A nanobody against a blue copper domain: which residues the interface favors

The most distinctive residue of this site is a tyrosine on a strand of the target. Three side chains of the starting binder rest against it, two from the first CDR loop and one from the second. The target is a blue (type 1) copper domain-containing protein from an unclassified member of the Flavobacteriales, and the binder is a nanobody, a single antibody domain. The structures were generated by a model and the effects on binding were predicted from those modelled interfaces, so nothing here was measured in a laboratory.

Target sequence: MKRLLLLFIPLMFFFSCEKEKSNSEEEVSSTITHTIFAGNFYYDPPSITINQGEEIRWINDGGLHDVNGEINSLTNMPFDNPETFNSPSTSIVGDEIYRHTFNAPGFYNYDCSVGGHALNGMTATITVVAVD

Starting nanobody: EVQLVESGGGLVQTGDSLRLSCAASGSTSGIKVMAWFRQAPGKQRELVARVFRSGTLDYADFAKVRFTISRDTAKQTVYLQMSSLRPEDTAVYYCAVPSSSDAYWGQGTQVTVSS

Here is the predicted structure of the unmutated complex.
Amino acid sequence: MKRLLLLFIPLMFFFSCEKEKSNSEEEVSSTITHTIFAGNFYYDPPSITINQGEEIRWINDGGLHDVNGEINSLTNMPFDNPETFNSPSTSIVGDEIYRHTFNAPGFYNYDCSVGGHALNGMTATITVVAVD
Amino acid sequence: EVQLVESGGGLVQTGDSLRLSCAASGSTSGIKVMAWFRQAPGKQRELVARVFRSGTLDYADFAKVRFTISRDTAKQTVYLQMSSLRPEDTAVYYCAVPSSSDAYWGQGTQVTVSS
């Protein structure tokens, strides 16, 4: 009893699809890092478009801030972003708060989760454009 | 310290236009962004539009088509031109400038849009 018949089914179907093997999942490593400044009560720029695989870093420009791409601080509901991302907070001016490489194309919303900041307008968006 | 004075509110009809002004005075050289917010009765305060020192403009979705923010840097004054006003635009409109721990707010100007 060779179990040959059970392997036949997986081999036939999955290996037909293997023409496009996972070689395409090798993500293009970004050499481009974009800078966003976080201050009271803004991200600057408040809207940015980047290519898939590029990186963003956030630099503290004054005040206590984080980068919150998970739970919308105004609604307490998920942002429904293509990827979730979030940082610890920092208040050290000139320090990097966070950096993140964006691999999933689409539209992202984020805010500062430190109390009252999103209500004061500390919200922003990222558009990640798919690359070939 | 920054002082903010809003003006230009009033009672108008649906479809009318209105121009709000906010003049900033005091220690204004460090102002990085000037913003308009609004608060309707029983609602949370919301951003309408803002202008950064760089000249970048940012609008809430509801404002993108009907409202225009502009800045006179020499006067440290920001304007909100509102067009095609609707009853749901009825609110107190506030000018805001960030500080180190919170924001400076004006007293607000009432905009009332009748149907």
């Amino acid at each position: 009893m060779k179990r040959l018949l059970l392997l036949f089914i997986p081999l036939m179907f999955f290996f037909s699809c293997e023409k496009e093997k996972s070689n395409s999942e090798e993500e293009v490593s970004s050499t481009i890092t974009h800078t966003i400044f976080a201050g009271n009560f803004y991200y600057d720029p408040p809207s940015i478009t980047i290519n898939q695989g590029e990186e963003i870093r956030w630099i503290n420009d004054g005040g206590l801030h984080d980068v919150n791409g998970e739970i919308n601080s105004l609604t307490n509901m998920p942002f429904d972003n293509p990827e979730t991302f979030n940082s610890p907070s920092t208040s050290i001016v000139g320090d990097e708060i966070y950096r993140h490489t964006f691999n999933a194309p689409g539209f992202y919303n984020y805010d500062c989760s430190v109390g009252g900041h999103a209500l004061n307008g500390m919200t922003a968006t990222i558009t990640v454009v798919a690359v070939d | 310290e920054v002082q903010l004075v809003e003006s230009g509110g009033g009672l108008v009809q649906t479809g009318d236009s209105l121009r709000l002004s906010c003049a900033a005075s005091g220690s204004t050289s460090g102002i990085k962004v000037m913003a308009w917010f609004r608060q309707a009765p029983g609602k949370q305060r919301e951003l309408v539009a803002r202008v950064f020192r760089s000249g970048t403009l940012d609008y809430a979705d509801f404002a993108k088509v009907r409202f225009t923010i502009s800045r006179d840097t020499a006067k440290q004054t920001v304007y909100l031109q509102m067009s095609s006003l609707r009853p749901e635009d009825t609110a107190v409109y506030y000018c805001a400038v960030p500080s180190s721990s919170d924001a400076y707010w004006g007293q607000g100007t009432q905009v009332t849009v009748s149907s």

Residues are numbered straight along each chain as shown, not by an antibody scheme. The tyrosine is the target's Tyr42, contacted by the binder's Lys32, Val33 and Phe52. Lys32 also forms a salt bridge with the target's Asp61. In the second CDR loop, Arg50 reaches the target's backbone, while Phe52, Thr56 and Asp58 lie against its Pro46. The third loop covers the target's Asn40 and Phe41. Framework residues Phe37, Gln44 and Arg45 meet the target's Leu119, Asn120 and Gly121.

1. The first step was the replacement Ser100 to Ala, in the binder's third CDR loop. Ser100 used its backbone, not its side chain, to hydrogen-bond to the target's Asn40. After Ser100 to Ala, the predicted affinity for the target was about the same, and the working design stayed as it was. Ala100 kept the backbone hydrogen bond to Asn40. The serine hydroxyl probably contributed little, since the contact never depended on it.

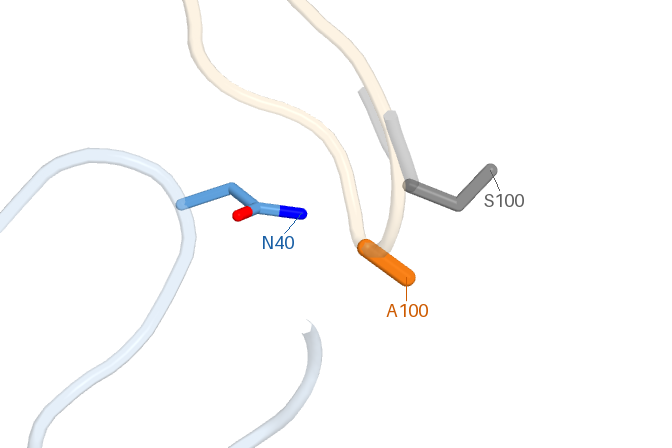
Close-up of Ser100 to Ala, with the old side chain in gray, the new one in orange and the target's Asn40 in blue. Dashes in these pictures mark polar contacts in a single prediction; the text follows the consensus of the predictions, so the two can differ.

2. The next replacement was Arg50 to Tyr, in the second CDR loop. The arginine side chain hydrogen-bonded to the target's backbone at Phe41, Gly121 and Thr123. The Arg50 to Tyr variant was built from the working design. Toward the target, it was predicted to be the weaker binder, and it was not carried forward. The model did not settle on a trustworthy arrangement for Tyr50, so its contacts cannot be described. A likely reason for the loss is that tyrosine lacks arginine's charge and its several hydrogen-bonding groups.

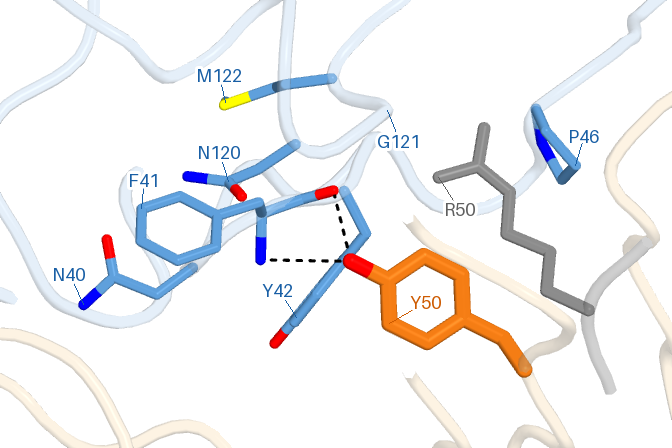
Close-up of Arg50 to Tyr, with the target's Asn40, Phe41, Tyr42, Pro46, Asn120, Gly121 and Met122.

3. This step returned to the third loop with Ser100 to Leu. The working design still had Ser100, its backbone bonded to the target's Asn40. With Ser100 to Leu introduced, the modelled affinity of the binder for the target held roughly steady, and the working design did not change. The backbone of Leu100 now hydrogen-bonded to the backbone of the target's Gly63 instead. As with alanine, the side chain here seems to matter little, even when it is larger and greasy.

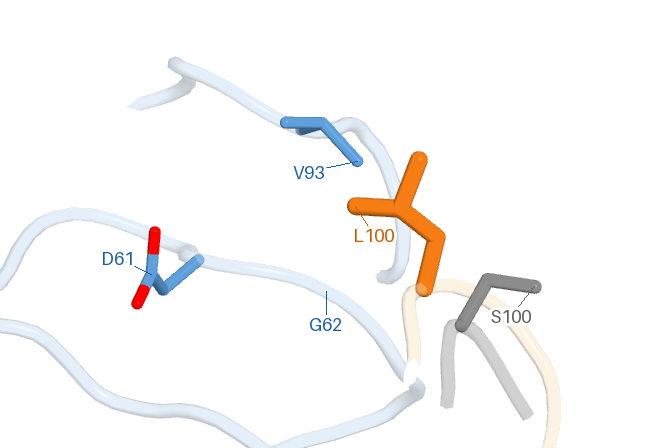
Close-up of Ser100 to Leu, the old binder laid onto the new pose, with the target's Asp61, Gly62 and Val93.

4. Lys32 to Tyr changed the first CDR loop. Lys32 lay against the target's Tyr42, formed a salt bridge with Asp61 and hydrogen-bonded through its side chain to that residue's backbone. The predicted consequence of Lys32 to Tyr was weakened binding, so lysine stayed in the working design. No reliable arrangement emerged for Tyr32. The likely cost is the positive charge: tyrosine is aromatic, but it cannot form a salt bridge with an aspartate.

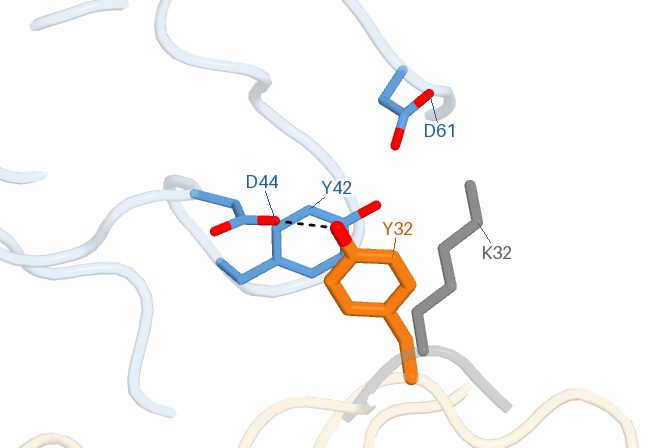
Close-up of Lys32 to Tyr, with the target's Tyr42, Asp44 and Asp61.

5. The same position was then given a smaller polar residue, Lys32 to Asn. The lysine being replaced had the same contacts as before, with Tyr42 and Asp61 of the target. Lys32 to Asn seemed to diminish the predicted affinity, and the working design again kept its lysine. The modelled placement of Asn32 was too uncertain to read contacts from. Asparagine is polar but neutral, so the missing charge opposite Asp61 is again the likeliest reason.

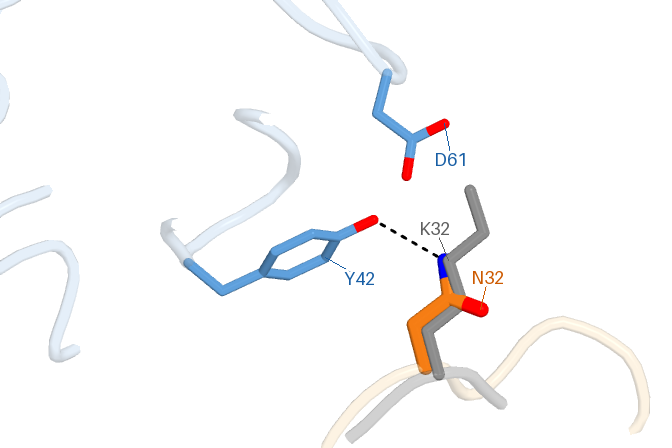
Close-up of Lys32 to Asn, with the target's Tyr42 and Asp61.

6. Asp102 to Gly came next, near the end of the third loop. Asp102 made only marginal contact with the target's Phe41 and Asn120. After Asp102 to Gly, the predicted affinity for the target was higher, and Gly102 was carried forward into the working design. Gly102 itself had only slight contact, with Asn40 and Phe41. Elsewhere, the binder's Pro98 now lay against the target's Tyr42, while Lys32 no longer did. Removing a charged side chain that had no firm partner may have helped, though the contacts do not prove it.

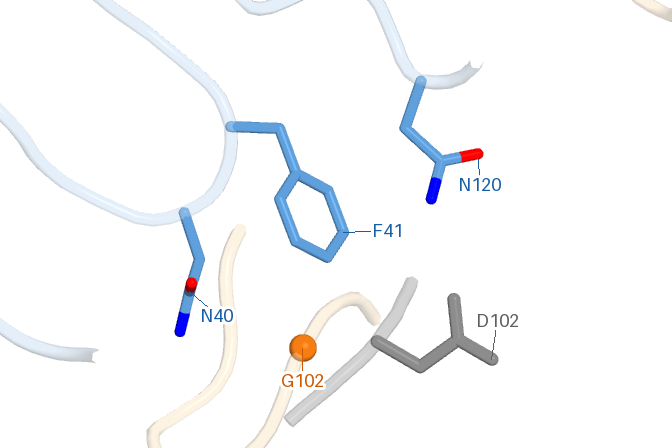
Close-up of Asp102 to Gly, with the target's Asn40, Phe41 and Asn120.

7. With Gly102 in place, the neighboring residue was changed, Ser101 to Gln. Ser101 had no more than a light touch on the target's Asn40. The Ser101 to Gln variant was built from the working design. Toward the target, it was predicted to be neither clearly stronger nor clearly weaker, and Ser101 was retained. Gln101 held no lasting contact with the target. That fits a position whose side chain contributes little to the interface.

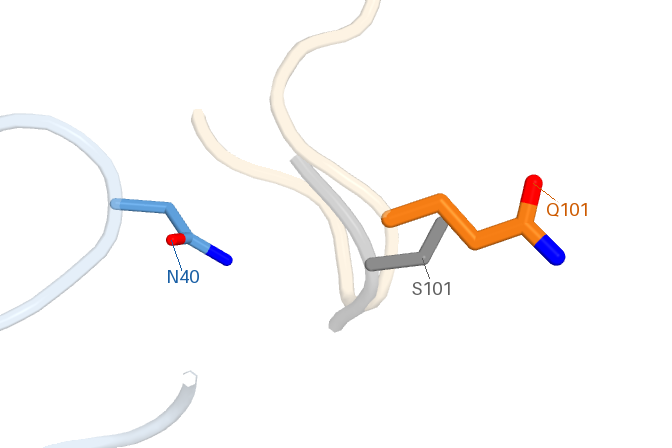
Close-up of Ser101 to Gln, with the target's Asn40.

8. Val33 to Gln brought a polar side chain into the first CDR loop. Val33 rested against the target's Tyr42. With Val33 to Gln introduced, the modelled affinity of the binder for the target fell, and valine stayed. Gln33 still lay against Tyr42, and the binder's Arg50 gained contact with that tyrosine as well. More contact did not mean better predicted binding. A plausible reason is that the amide of glutamine is less at ease than valine against an aromatic ring.

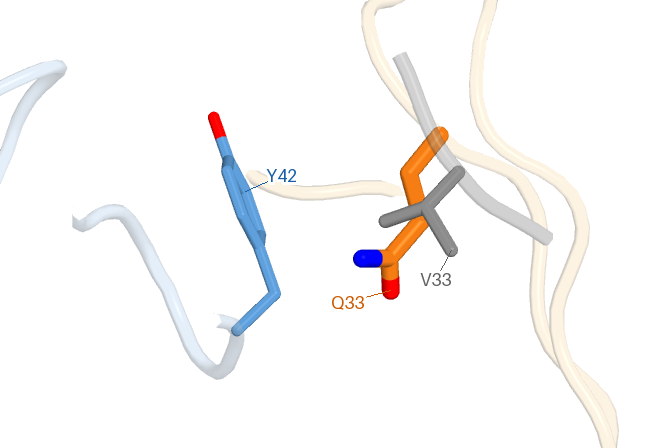
Close-up of Val33 to Gln, with the target's Tyr42.

9. Pro98 to Ile altered the start of the third loop. In the working design, Pro98 sat against the target's Asn40 and Tyr42. The predicted consequence of Pro98 to Ile was weakened binding, and proline remained. Ile98 touched the same two target residues, while the neighboring Ser99 lost its backbone hydrogen bond to Asn40. These contacts do not firmly account for the drop.

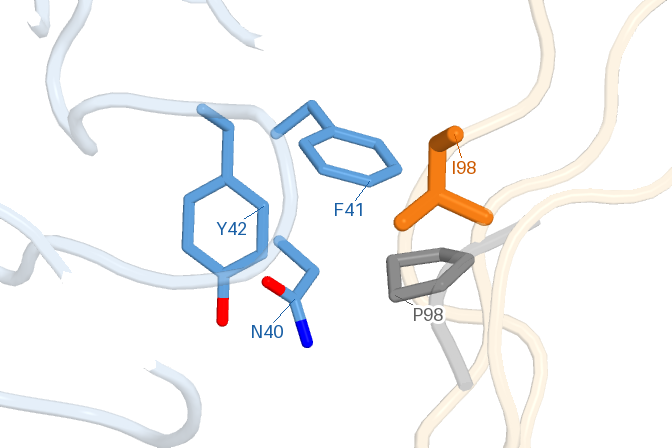
Close-up of Pro98 to Ile, with the target's Asn40, Phe41 and Tyr42.

10. Arg50 to Asn put a short, neutral side chain in the second loop. Arg50 was still hydrogen-bonding to the target's backbone at Phe41, Gly121 and Thr123. Arg50 to Asn seemed to diminish the predicted affinity severely, and the working design kept its arginine. Asn50 made no stable contact with the target. It is polar, but probably too short to replace what the long, charged arginine did.

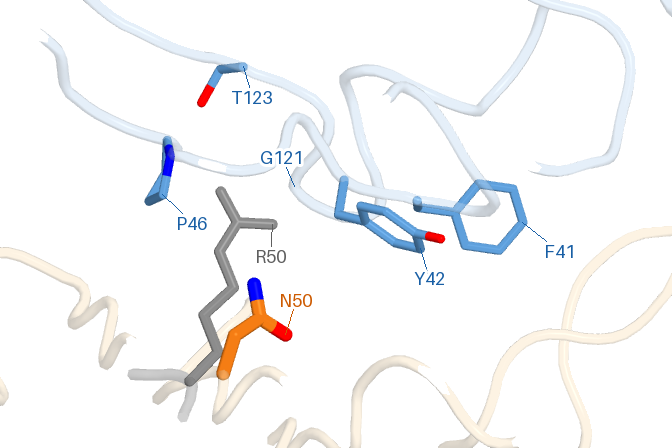
Close-up of Arg50 to Asn, with the target's Phe41, Tyr42, Pro46, Gly121 and Thr123.

11. Thr56 to Tyr placed an aromatic ring in the second CDR loop, where Thr56 lay against the target's Pro46. After Thr56 to Tyr, the predicted affinity for the target was lower, and threonine was kept. Tyr56 also lay against Pro46, so the listed contact survived and does not explain the loss.

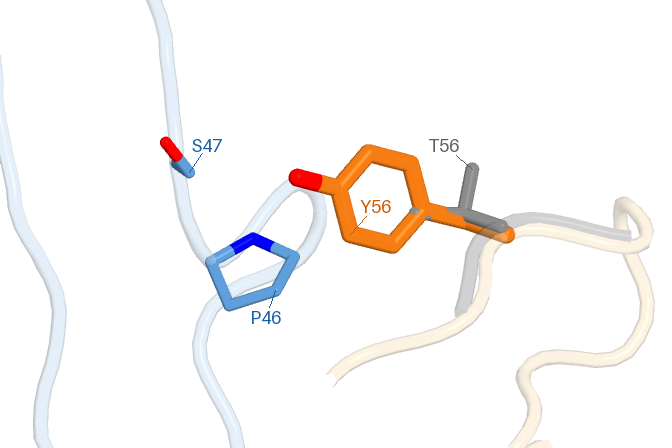
Close-up of Thr56 to Tyr, with the target's Pro46 and Ser47.

12. Arg50 to Gly removed the side chain at this position altogether, and with it the means of hydrogen-bonding to the target's backbone at Phe41, Gly121 and Thr123. The Arg50 to Gly variant was built from the working design. Toward the target, it was predicted to be much the weaker binder, and it was set aside. The model gave no dependable arrangement for the altered interface. Tyrosine, asparagine and glycine all lack arginine's charged, hydrogen-bonding group, the simplest explanation for all three losses.

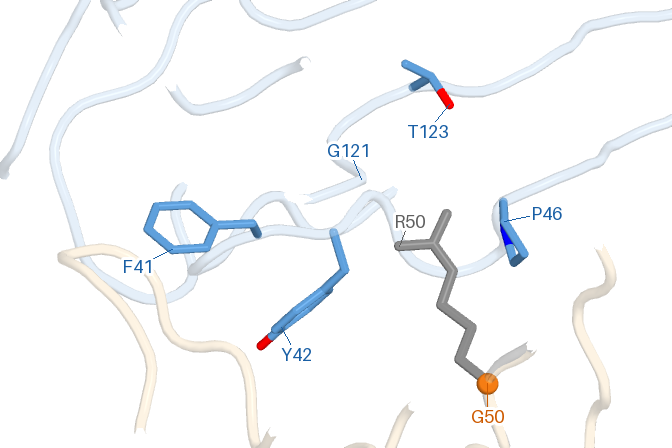
Close-up of Arg50 to Gly, the variant laid onto the earlier design's pose, with the target's Phe41, Tyr42, Pro46, Gly121 and Thr123.

13. Gly102 to Gln put a side chain back at the position changed earlier from aspartate. Gly102 had only slight contact with the target's Asn40 and Phe41. With Gly102 to Gln introduced, the modelled affinity of the binder for the target fell sharply, and glycine stayed. Gln102 could not be placed with confidence. Perhaps a sizeable polar side chain is poorly accommodated here, which would also suit the earlier gain from aspartate to glycine.

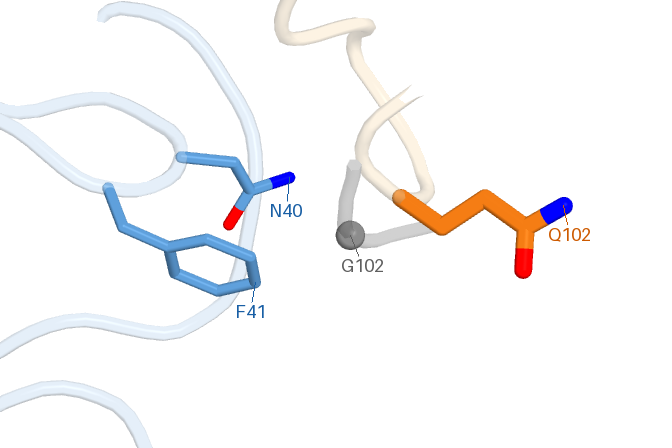
Close-up of Gly102 to Gln, with the target's Asn40 and Phe41.

14. Pro98 to Phe tried an aromatic ring where proline touched the target's Asn40 and Tyr42. The predicted consequence of Pro98 to Phe was greatly strengthened binding, and Phe98 joined Gly102 in the working design. Phe98 lay against the target's Asn40, Phe41 and Asn120, and Lys32 regained its contact with Tyr42. Two hydrogen bonds disappeared: Arg50's to the backbone of Phe41 and Ser99's to Asn40. The broad aromatic ring, now meeting another aromatic residue in Phe41, probably more than made up for them.

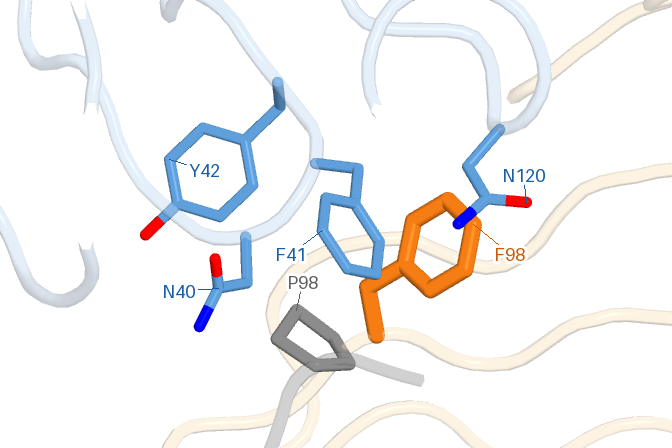
Close-up of Pro98 to Phe, with the target's Asn40, Phe41, Tyr42 and Asn120.

15. Asp58 to Val exchanged a charged residue for a hydrophobic one in the second CDR loop. Asp58 lay against the target's Pro46. Asp58 to Val seemed to enhance the predicted affinity, and Val58 was carried forward. It kept the contact with Pro46, while the binder's Phe37 lost its contact with Gly121. A hydrophobic side chain is likely a better match for proline than a charged one.

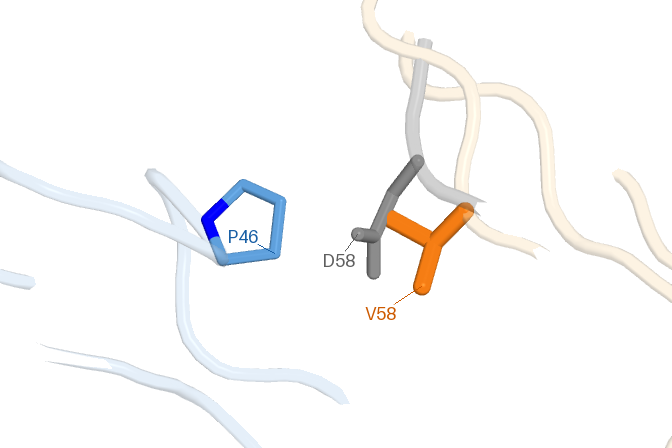
Close-up of Asp58 to Val, with the target's Pro46.

The best design overall therefore combined Asp102 to Gly, Pro98 to Phe and Asp58 to Val, and it was predicted to bind far more strongly than the starting nanobody.

Final nanobody: EVQLVESGGGLVQTGDSLRLSCAASGSTSGIKVMAWFRQAPGKQRELVARVFRSGTLVYADFAKVRFTISRDTAKQTVYLQMSSLRPEDTAVYYCAVFSSSGAYWGQGTQVTVSS

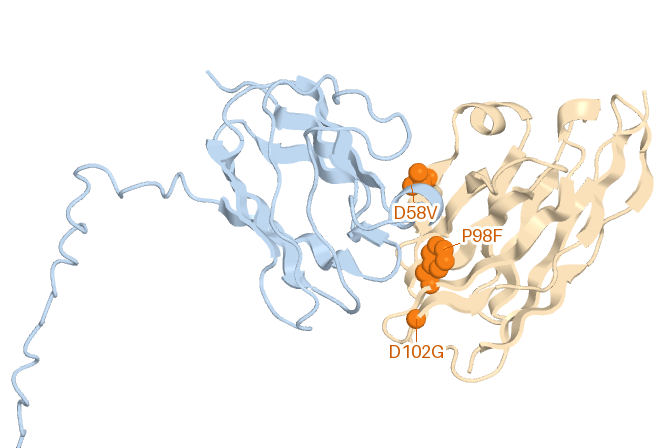
The whole final complex, with the target in pale blue, the binder in pale orange and the side chains that differ from the start as orange spheres.

What this target wants from a binder, as far as the predictions show, begins with two positive charges. They favor lysine at position 32, facing the target's Asp61, and arginine at position 50, reaching backbone groups at Gly121 and Thr123. Neutral replacements at either position were predicted to cost affinity. Against Tyr42, they favor a hydrophobic residue at position 33, where valine outdid glutamine.

At position 98 they favor phenylalanine, which meets Asn40, Phe41 and Tyr42 in the final model. Hydrophobicity alone was not enough there, since isoleucine did worse than proline. Near Pro46, they favor valine over aspartate at position 58 and threonine over tyrosine at position 56, although the reason for the latter is unclear. At position 102 they favor glycine over aspartate and glutamine. Positions 100 and 101 appear tolerant of the few changes tried.

The main things to avoid are losing either positive charge, placing a polar side chain against Tyr42, and adding bulk at position 102. The gains at positions 98 and 58 were each predicted on top of earlier replacements, so their size in another background remains uncertain.